Minibinder variants against a Morganellaceae acylphosphatase

The binder covers a surface of this acylphosphatase made mostly of beta strands, where exposed aromatic side chains lie among charged ones. It is a 90-residue minibinder that meets the strands with its second and third helices. Every structure here is computed, and every binding outcome is inferred from those structures rather than measured.

Target sequence: MTASGRYFYIYGRVQGVGFRYQTYHWANQNGIKGFVCNRDDGSVKLAVYGTEQDIEFVDEWLKAGGPPGAKVDHFFTENWKTEPIADFSVRY

Starting binder sequence: NLRRRYRRGRRLFRQLRRRFERLQRRANPRNPEVVRKLRTLRQVFLHMREVLEILPSVPPEEVESKLQTAEALSEIFREKAGELQAAIDA

The predicted pose of the binder on its target:
């Protein structure tokens, strides 16, 4: 299985609701690599490095509503060329 | 032709900006559903603006990908704008 990068751009009530911290914990519990950060437009960027199975797992989690307390109205993805990433972090 | 797609994207963005401004003016700030839908639409709009603003500066090998992103964001904008319009008109 080939690993690759995927950005998830997440729209809705997603900042100021603990989204990044809860995503950090969820990712570590599930072995997901990448990072999460707030964007200036009010959305959240979730960057994932992994197999297509890892990427689909994240997709399913967001479709199920993502972290408690957030209101995920929509998300959009973009392929991302990156060097391998070995952990998951919160970026500011 | 990438130049033709870029010019088309900019024309479309100007049309969507005018629609965004109209919807924003009509949105009742006391209606929670309208406020929520406007928030999401604004986020998509600002993201599309950013992509088009940076496009002249991206490396040539990234131009196609960024054009595809701008085009996808315009489609998302249309969908979310329609939902907001319906909420305003309800």
């Amino acid at each position: 299985m080939t690993a690759s990068g995927r950005y998830f751009y997440i729209y809705g009530r997603v900042q100021g609701v603990g989204f990044r911290y809860q995503t950090y914990h969820w990712a570590n519990q599930n072995g997901i690599k990448g990072f999460v950060c707030n964007r200036d437009d009010g959305s959240v960027k979730l960057a994932v490095y992994g197999t297509e199975q890892d990427i689909e797992f994240v997709d399913e989690w967001l479709k199920a509503g993502g972290p408690p307390g957030a209101k995920v109205d929509h998300f959009f993805t973009e392929n991302w060329k990156t060097e391998p990433i070995a952990d998951f972090s919160v970026r500011y | 032709n990438l130049r033709r797609r870029y010019r088309r994207g900019r024309r479309l963005f100007r049309q969507l900006r005018r629609r965004f401004e109209r919807l924003q003016r009509r949105a009742n700030p006391r209606n929670p559903e309208v406020v929520r839908k406007l928030r999401t639409l604004r986020q998509v709009f600002l993201h599309m603006r950013e992509v088009l603003e940076i496009l002249p500066s991206v490396p040539p090998e990234e131009v196609e990908s960024k054009l595809q992103t701008a085009e996808a964001l315009s489609e998302i904008f249309r969908e979310k704008a329609g939902e907001l319009q319906a909420a305003i008109d309800a």

Each candidate makes substitutions in the binder and is compared with the working design, the best so far. Substitutions carry forward only where stated.

1. Is Q43N+I76T predicted to bind more strongly? Binder Gln43 rests against target Tyr11 and Gly42 and hydrogen-bonds to the backbone of Gly12 and Gly42; binder Ile76 meets target Phe76. No, it appears to bind far more weakly. No reliable pose emerges, perhaps because the smaller side chains fall short of their partners.

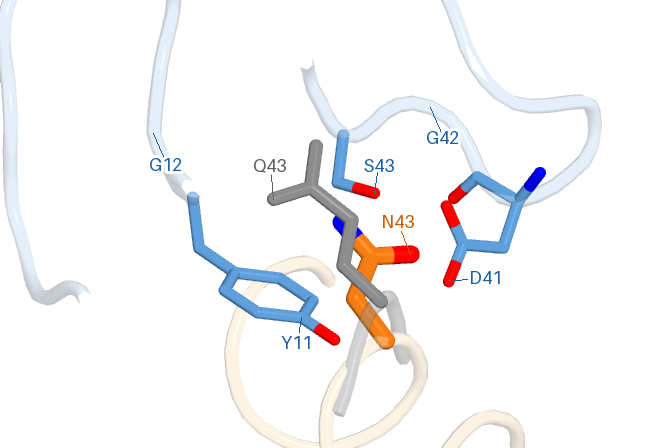
Q43N near target Tyr11, Gly12 and Gly42, with the old side chain gray, the new one orange and target residues blue. Only one of the repeated predictions is pictured each time, with dashes for its possible hydrogen bonds; a bond that most other predictions lack is treated as absent in the text.

2. Does predicted binding drop with E50D+A72G? Binder Glu50 forms a salt bridge with target Arg39, close to the like-charged Asp41, and binder Ala72 lies against target Phe76. Yes, it drops sharply. The binder's placement becomes uncertain. Aspartate's shorter reach or glycine's tendency to loosen helices could be responsible.

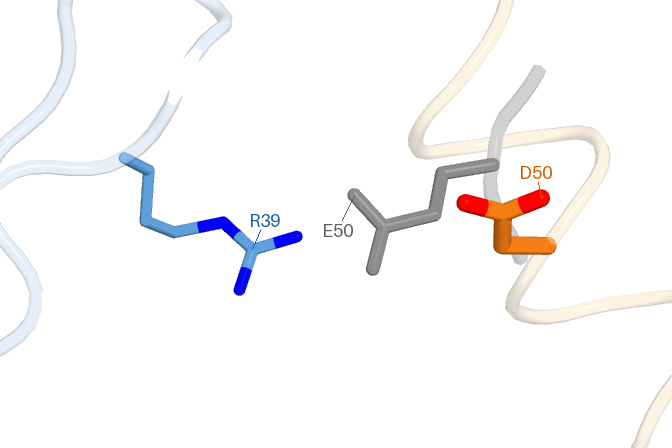
E50D beside target Arg39.

3. What would happen with V44R+E50K? Binder Val44 contacts target Tyr11, while binder Glu50 pairs with target Arg39. Binding is predicted to weaken greatly. There is no convincing pose; the new arginine may crowd the aromatic patch, and the lysine may repel target Arg39.

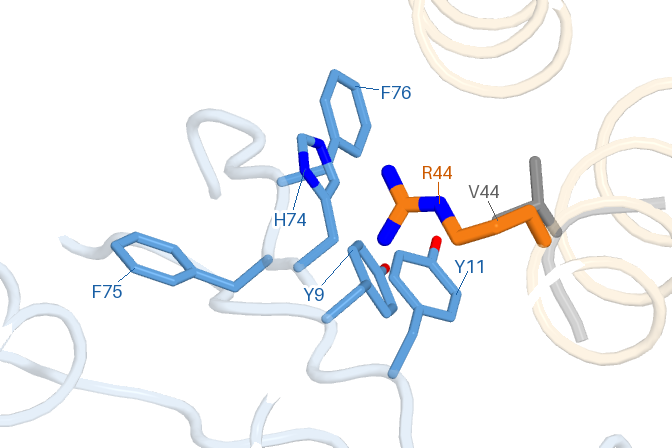
V44R laid onto the working design's pose, near target Tyr9, Tyr11, His74 and Phe76.

4. Is binding gained or reduced with R36V+L73Y? Binder Arg36 forms a salt bridge with target Asp73, and binder Leu73 grazes target Tyr11 and Phe76. Much reduced, in the prediction. The complex is too uncertain to show whether the lost charge or tyrosine's bulk matters more.

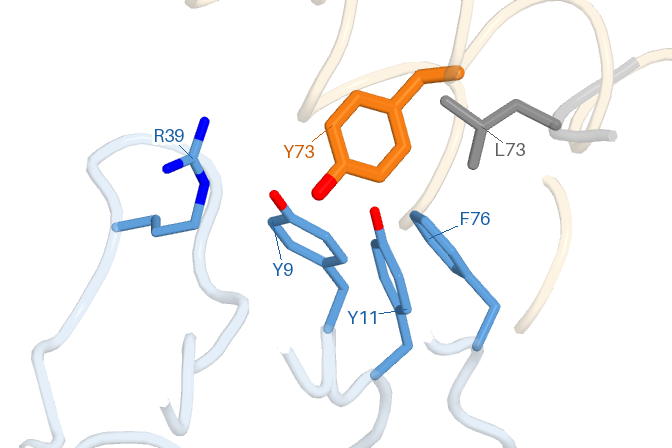
L73Y near target Tyr9, Tyr11, Arg39 and Phe76.

5. Does E50L+K66L make a better or a worse binder? Binder Glu50 pairs with target Arg39, and binder Lys66 only brushes target Glu78. A far worse one is predicted, with no dependable pose. Losing charges that complement the target may contribute, but the two effects cannot be separated.

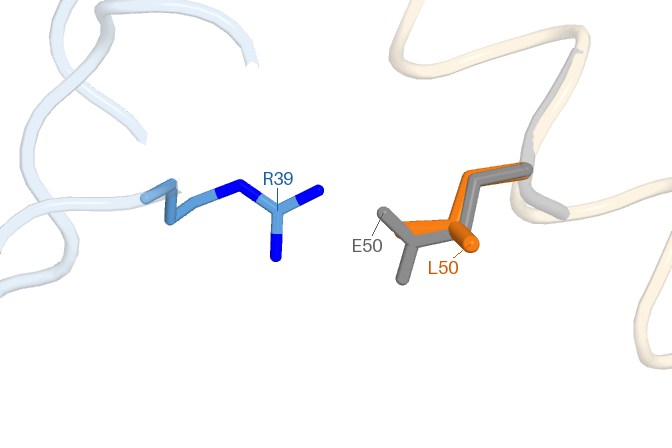
E50L laid onto the working design's pose, beside target Arg39.

6. Is I76T alone, replacing the isoleucine against target Phe76, predicted to bind more strongly? No, it appears to bind more weakly. Binder Thr76 contacts target His74 instead, and this smaller, more polar residue probably covers the aromatic surface less well. The milder loss suggests that Q43N adds to the damage in candidate 1.

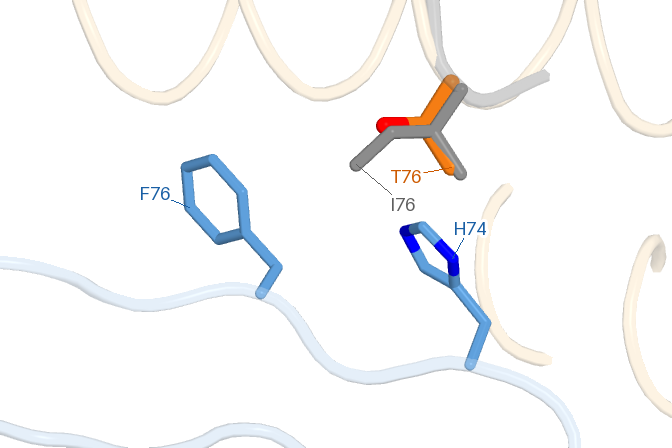
I76T beside target His74 and Phe76.

7. Judge A72Q, which replaces the alanine against target Phe76: does binding drop? No, it is predicted to climb, and this becomes the working design. Binder Gln72 only skims target Phe76 and Thr77, while binder His47 gains contact with that phenylalanine. The benefit may therefore come indirectly, through adjusted packing nearby.

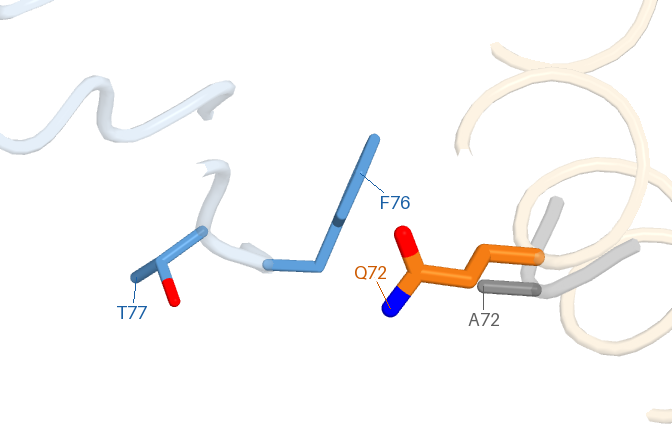
A72Q beside target Phe76 and Thr77.

8. Suppose Q43Y+I76Y were introduced: what would happen? Binder Gln43 hydrogen-bonds to the target backbone, and binder Ile76 now touches both target His74 and Phe76. Modelled binding weakens severely. No trustworthy pose remains, suggesting that one or both tyrosines are too large for their sites.

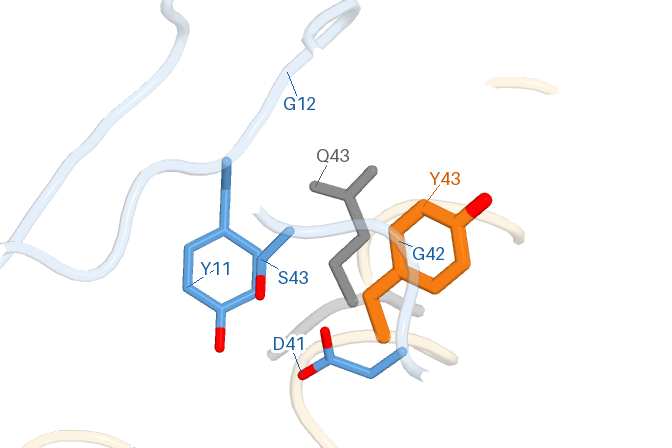
Q43Y near target Tyr11, Gly12 and Gly42.

9. Is binding gained or reduced with Q43G+K80Y? Binder Gln43 sits against target Tyr11 and Gly42, and binder Lys80 against target His74. Greatly reduced, as computed. The pose shifts, leaving binder Gly43 just grazing target Asp41. Binder Tyr80 meets target Tyr11 and His74 and hydrogen-bonds to the Gly12 backbone, while binder Glu79 bonds to target His74. However, binder Thr40 loses its hydrogen bond to target Asp73, and binder Arg39 leaves target Arg13. The new contacts apparently cannot make up for the old.

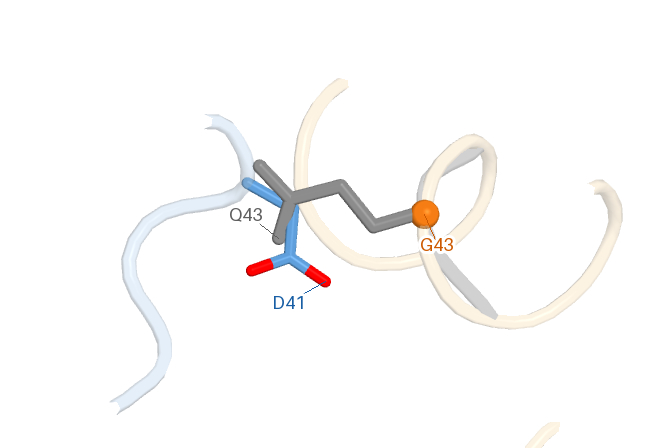
Q43G near target Asp41, with the old binder laid onto the new pose.

10. Does G82D, at a position without steady target contact, make a better or a worse binder? Neither; predicted binding stays comparable. Binder Asp82 also finds no lasting partner, which probably explains the tolerance.

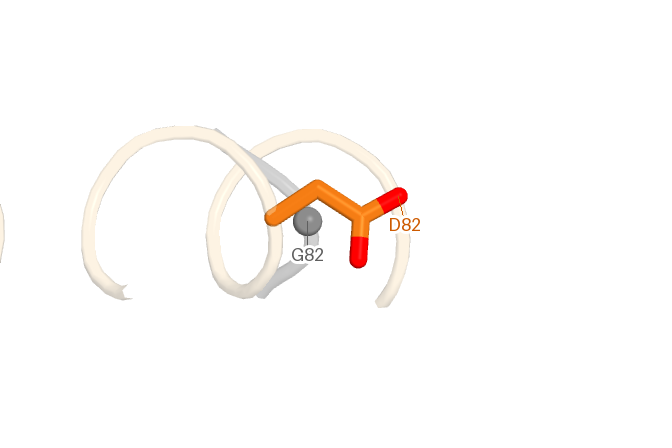
G82D, with no target residue close enough to draw.

11. Is T40Y predicted to bind more strongly? Binder Thr40 nestles against target Asp73 and hydrogen-bonds to it. No, it appears to bind much more weakly. The binder cannot be placed reliably. Tyrosine keeps a hydroxyl, but its large ring likely carries that group beyond the useful position.

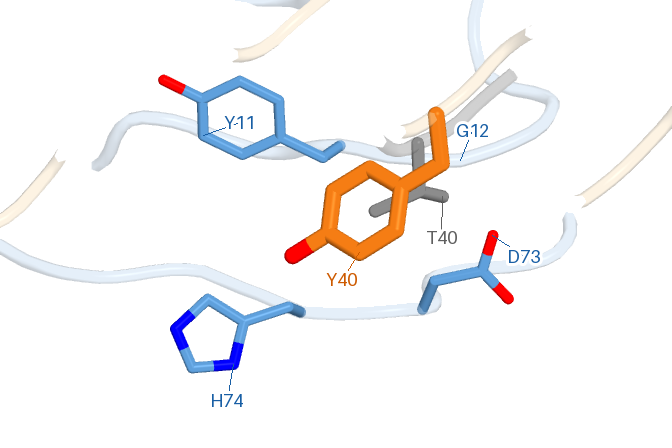
T40Y near target Tyr11, Gly12, Asp73 and His74.

12. Judge Q43S: does binding drop without the glutamine's hydrogen bonds to target Gly12 and Gly42? No, predicted binding holds about steady. Binder Ser43 still touches target Tyr11 and bonds to the backbone of target Asp41, although binder Arg39 loses contact with target Arg13. The replacement bond may compensate, so geometry seems to matter more here than length alone.

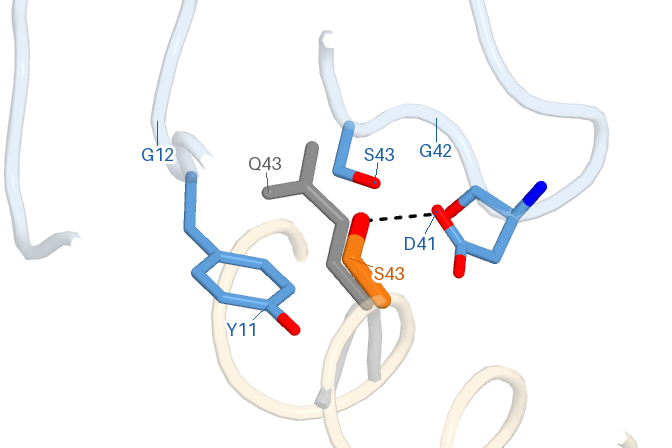
Q43S near target Tyr11, Gly12, Asp41 and Gly42.

13. What would happen with R36A+E50W? Binder Arg36 pairs with target Asp73 but touches the like-charged Lys71; binder Glu50 pairs with target Arg39 but lies near Asp41. Binding is expected to improve, and both substitutions join the working design. Binder Ala36 hardly reaches target Asp73, while binder Trp50 lies against target Arg39. Relief of charge repulsion and a broad ring against arginine may outweigh the lost salt bridges, though neither substitution is tested alone.

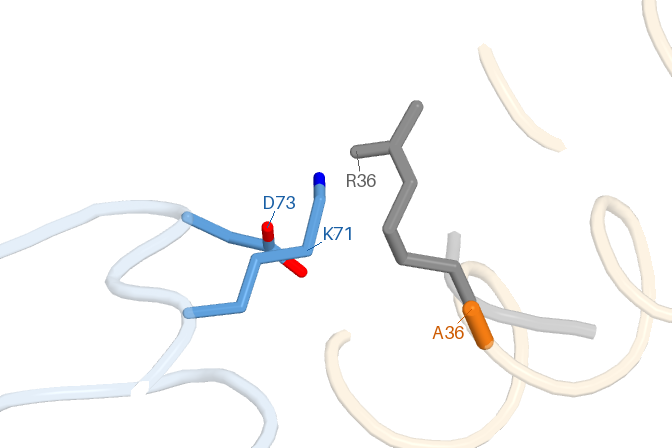
R36A beside target Lys71 and Asp73.

14. Is binding gained or reduced with I76G, which replaces the side chain touching target His74 and Phe76? Sharply reduced, by prediction, with no clear pose. Glycine offers no nonpolar cover for those rings and may also destabilize the third helix.

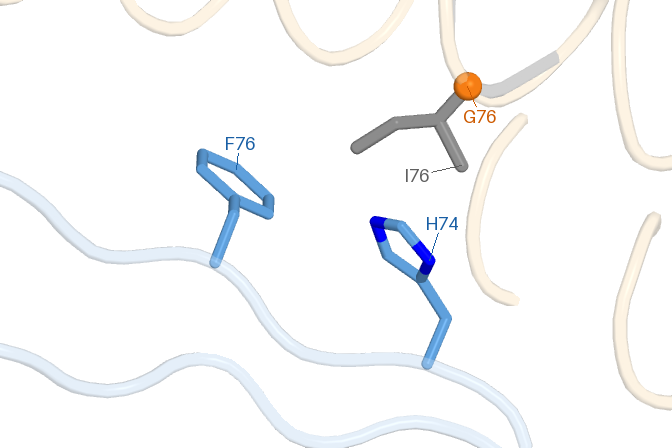
I76G laid onto the working design's pose, beside target His74 and Phe76.

15. Does E61D+S65T make a better or a worse binder? Binder Glu61 has no steady partner, and binder Ser65 lightly touches target Glu78 and Asn79. A better one is predicted, and both substitutions carry forward. Binder Asp61 forms a salt bridge with target Lys81, and binder Thr65, with its extra methyl group, settles against target Glu78. Either or both may secure this end of the interface.

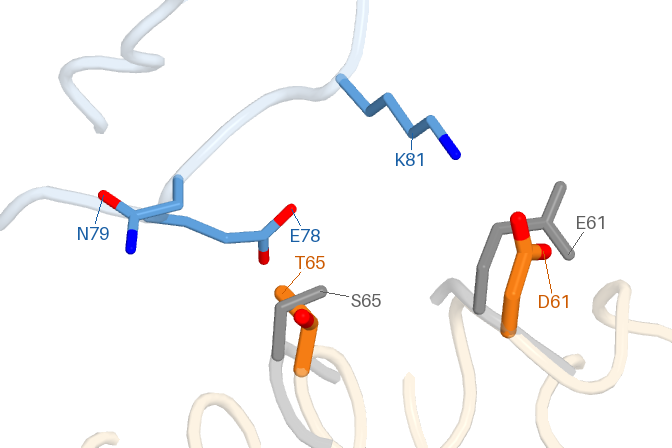
E61D+S65T near target Glu78, Asn79 and Lys81.

16. Is V44I+I76M predicted to bind more strongly? Binder Val44 meets target Tyr11, and binder Ile76 meets target His74 and Phe76. No, it appears to bind more weakly. Those contacts persist, and binder Met76 also reaches target Tyr11, so the contacts do not explain the loss.

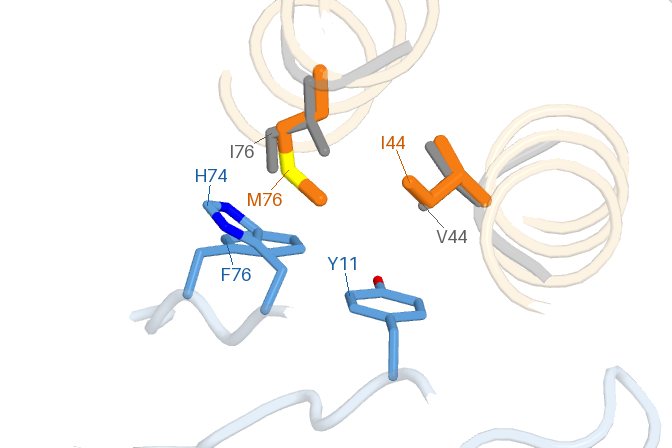
V44I+I76M near target Tyr11, His74 and Phe76.

17. Does binding drop with K66N+I76E? Binder Lys66 now forms a salt bridge with target Glu78, and binder Ile76 covers target His74 and Phe76. Yes, predicted binding drops steeply, leaving no credible pose. Losing the bridge, placing a charge against the aromatic patch, or both could account for it.

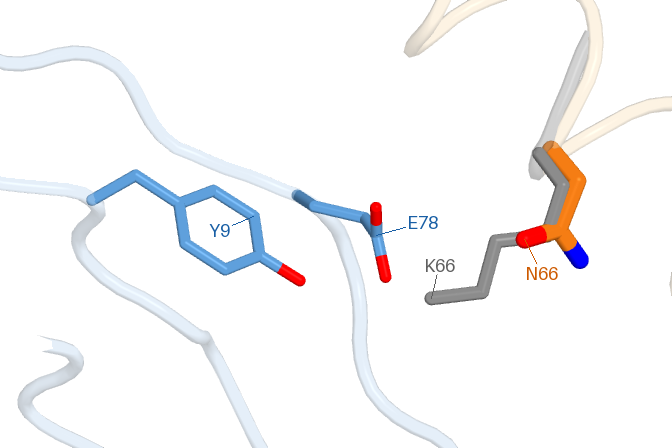
K66N laid onto the working design's pose, near target Tyr9 and Glu78.

The best design overall is candidate 15, which carries R36A+E50W+E61D+S65T+A72Q. It has a confidently modelled interface and is predicted to bind far better than the start.

Final binder sequence: NLRRRYRRGRRLFRQLRRRFERLQRRANPRNPEVVAKLRTLRQVFLHMRWVLEILPSVPPDEVETKLQTAEQLSEIFREKAGELQAAIDA

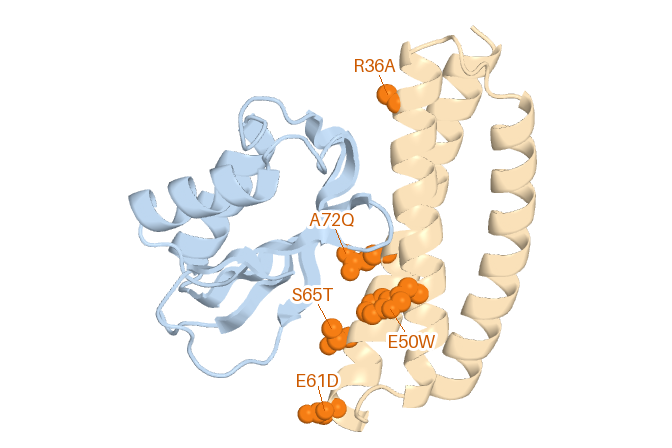
The final complex, with the target pale blue, the binder pale orange and side chains that differ from the start as orange spheres.

On the binder's second helix, the predictions favor a compact Thr40 bonding to target Asp73, and a residue at position 43 that can hydrogen-bond to the target backbone, either glutamine or serine. Binder Val44 and His47 meet target Tyr11, with the histidine also touching target Tyr9 and Arg39, and binder Leu46 meets target Asp41. Binder Trp50, against target Arg39, is favored together with a small alanine at position 36.

On the third helix, they favor nonpolar Ile76 over target His74 and Phe76; every candidate replacing it fares worse. Binder Thr69, Gln72 and Leu73 surround target Phe76, and binder Lys80 meets target His74. Polar binder residues Thr65, Lys66 and Thr69 engage target Glu78, while binder Asp61 complements target Lys81.

The clearest choices to avoid are a bulky ring at binder position 40 and threonine or glycine at 76. Paired substitutions also caution, less directly, against asparagine, tyrosine or glycine at 43 and against added charge or bulk over the target's aromatic patch.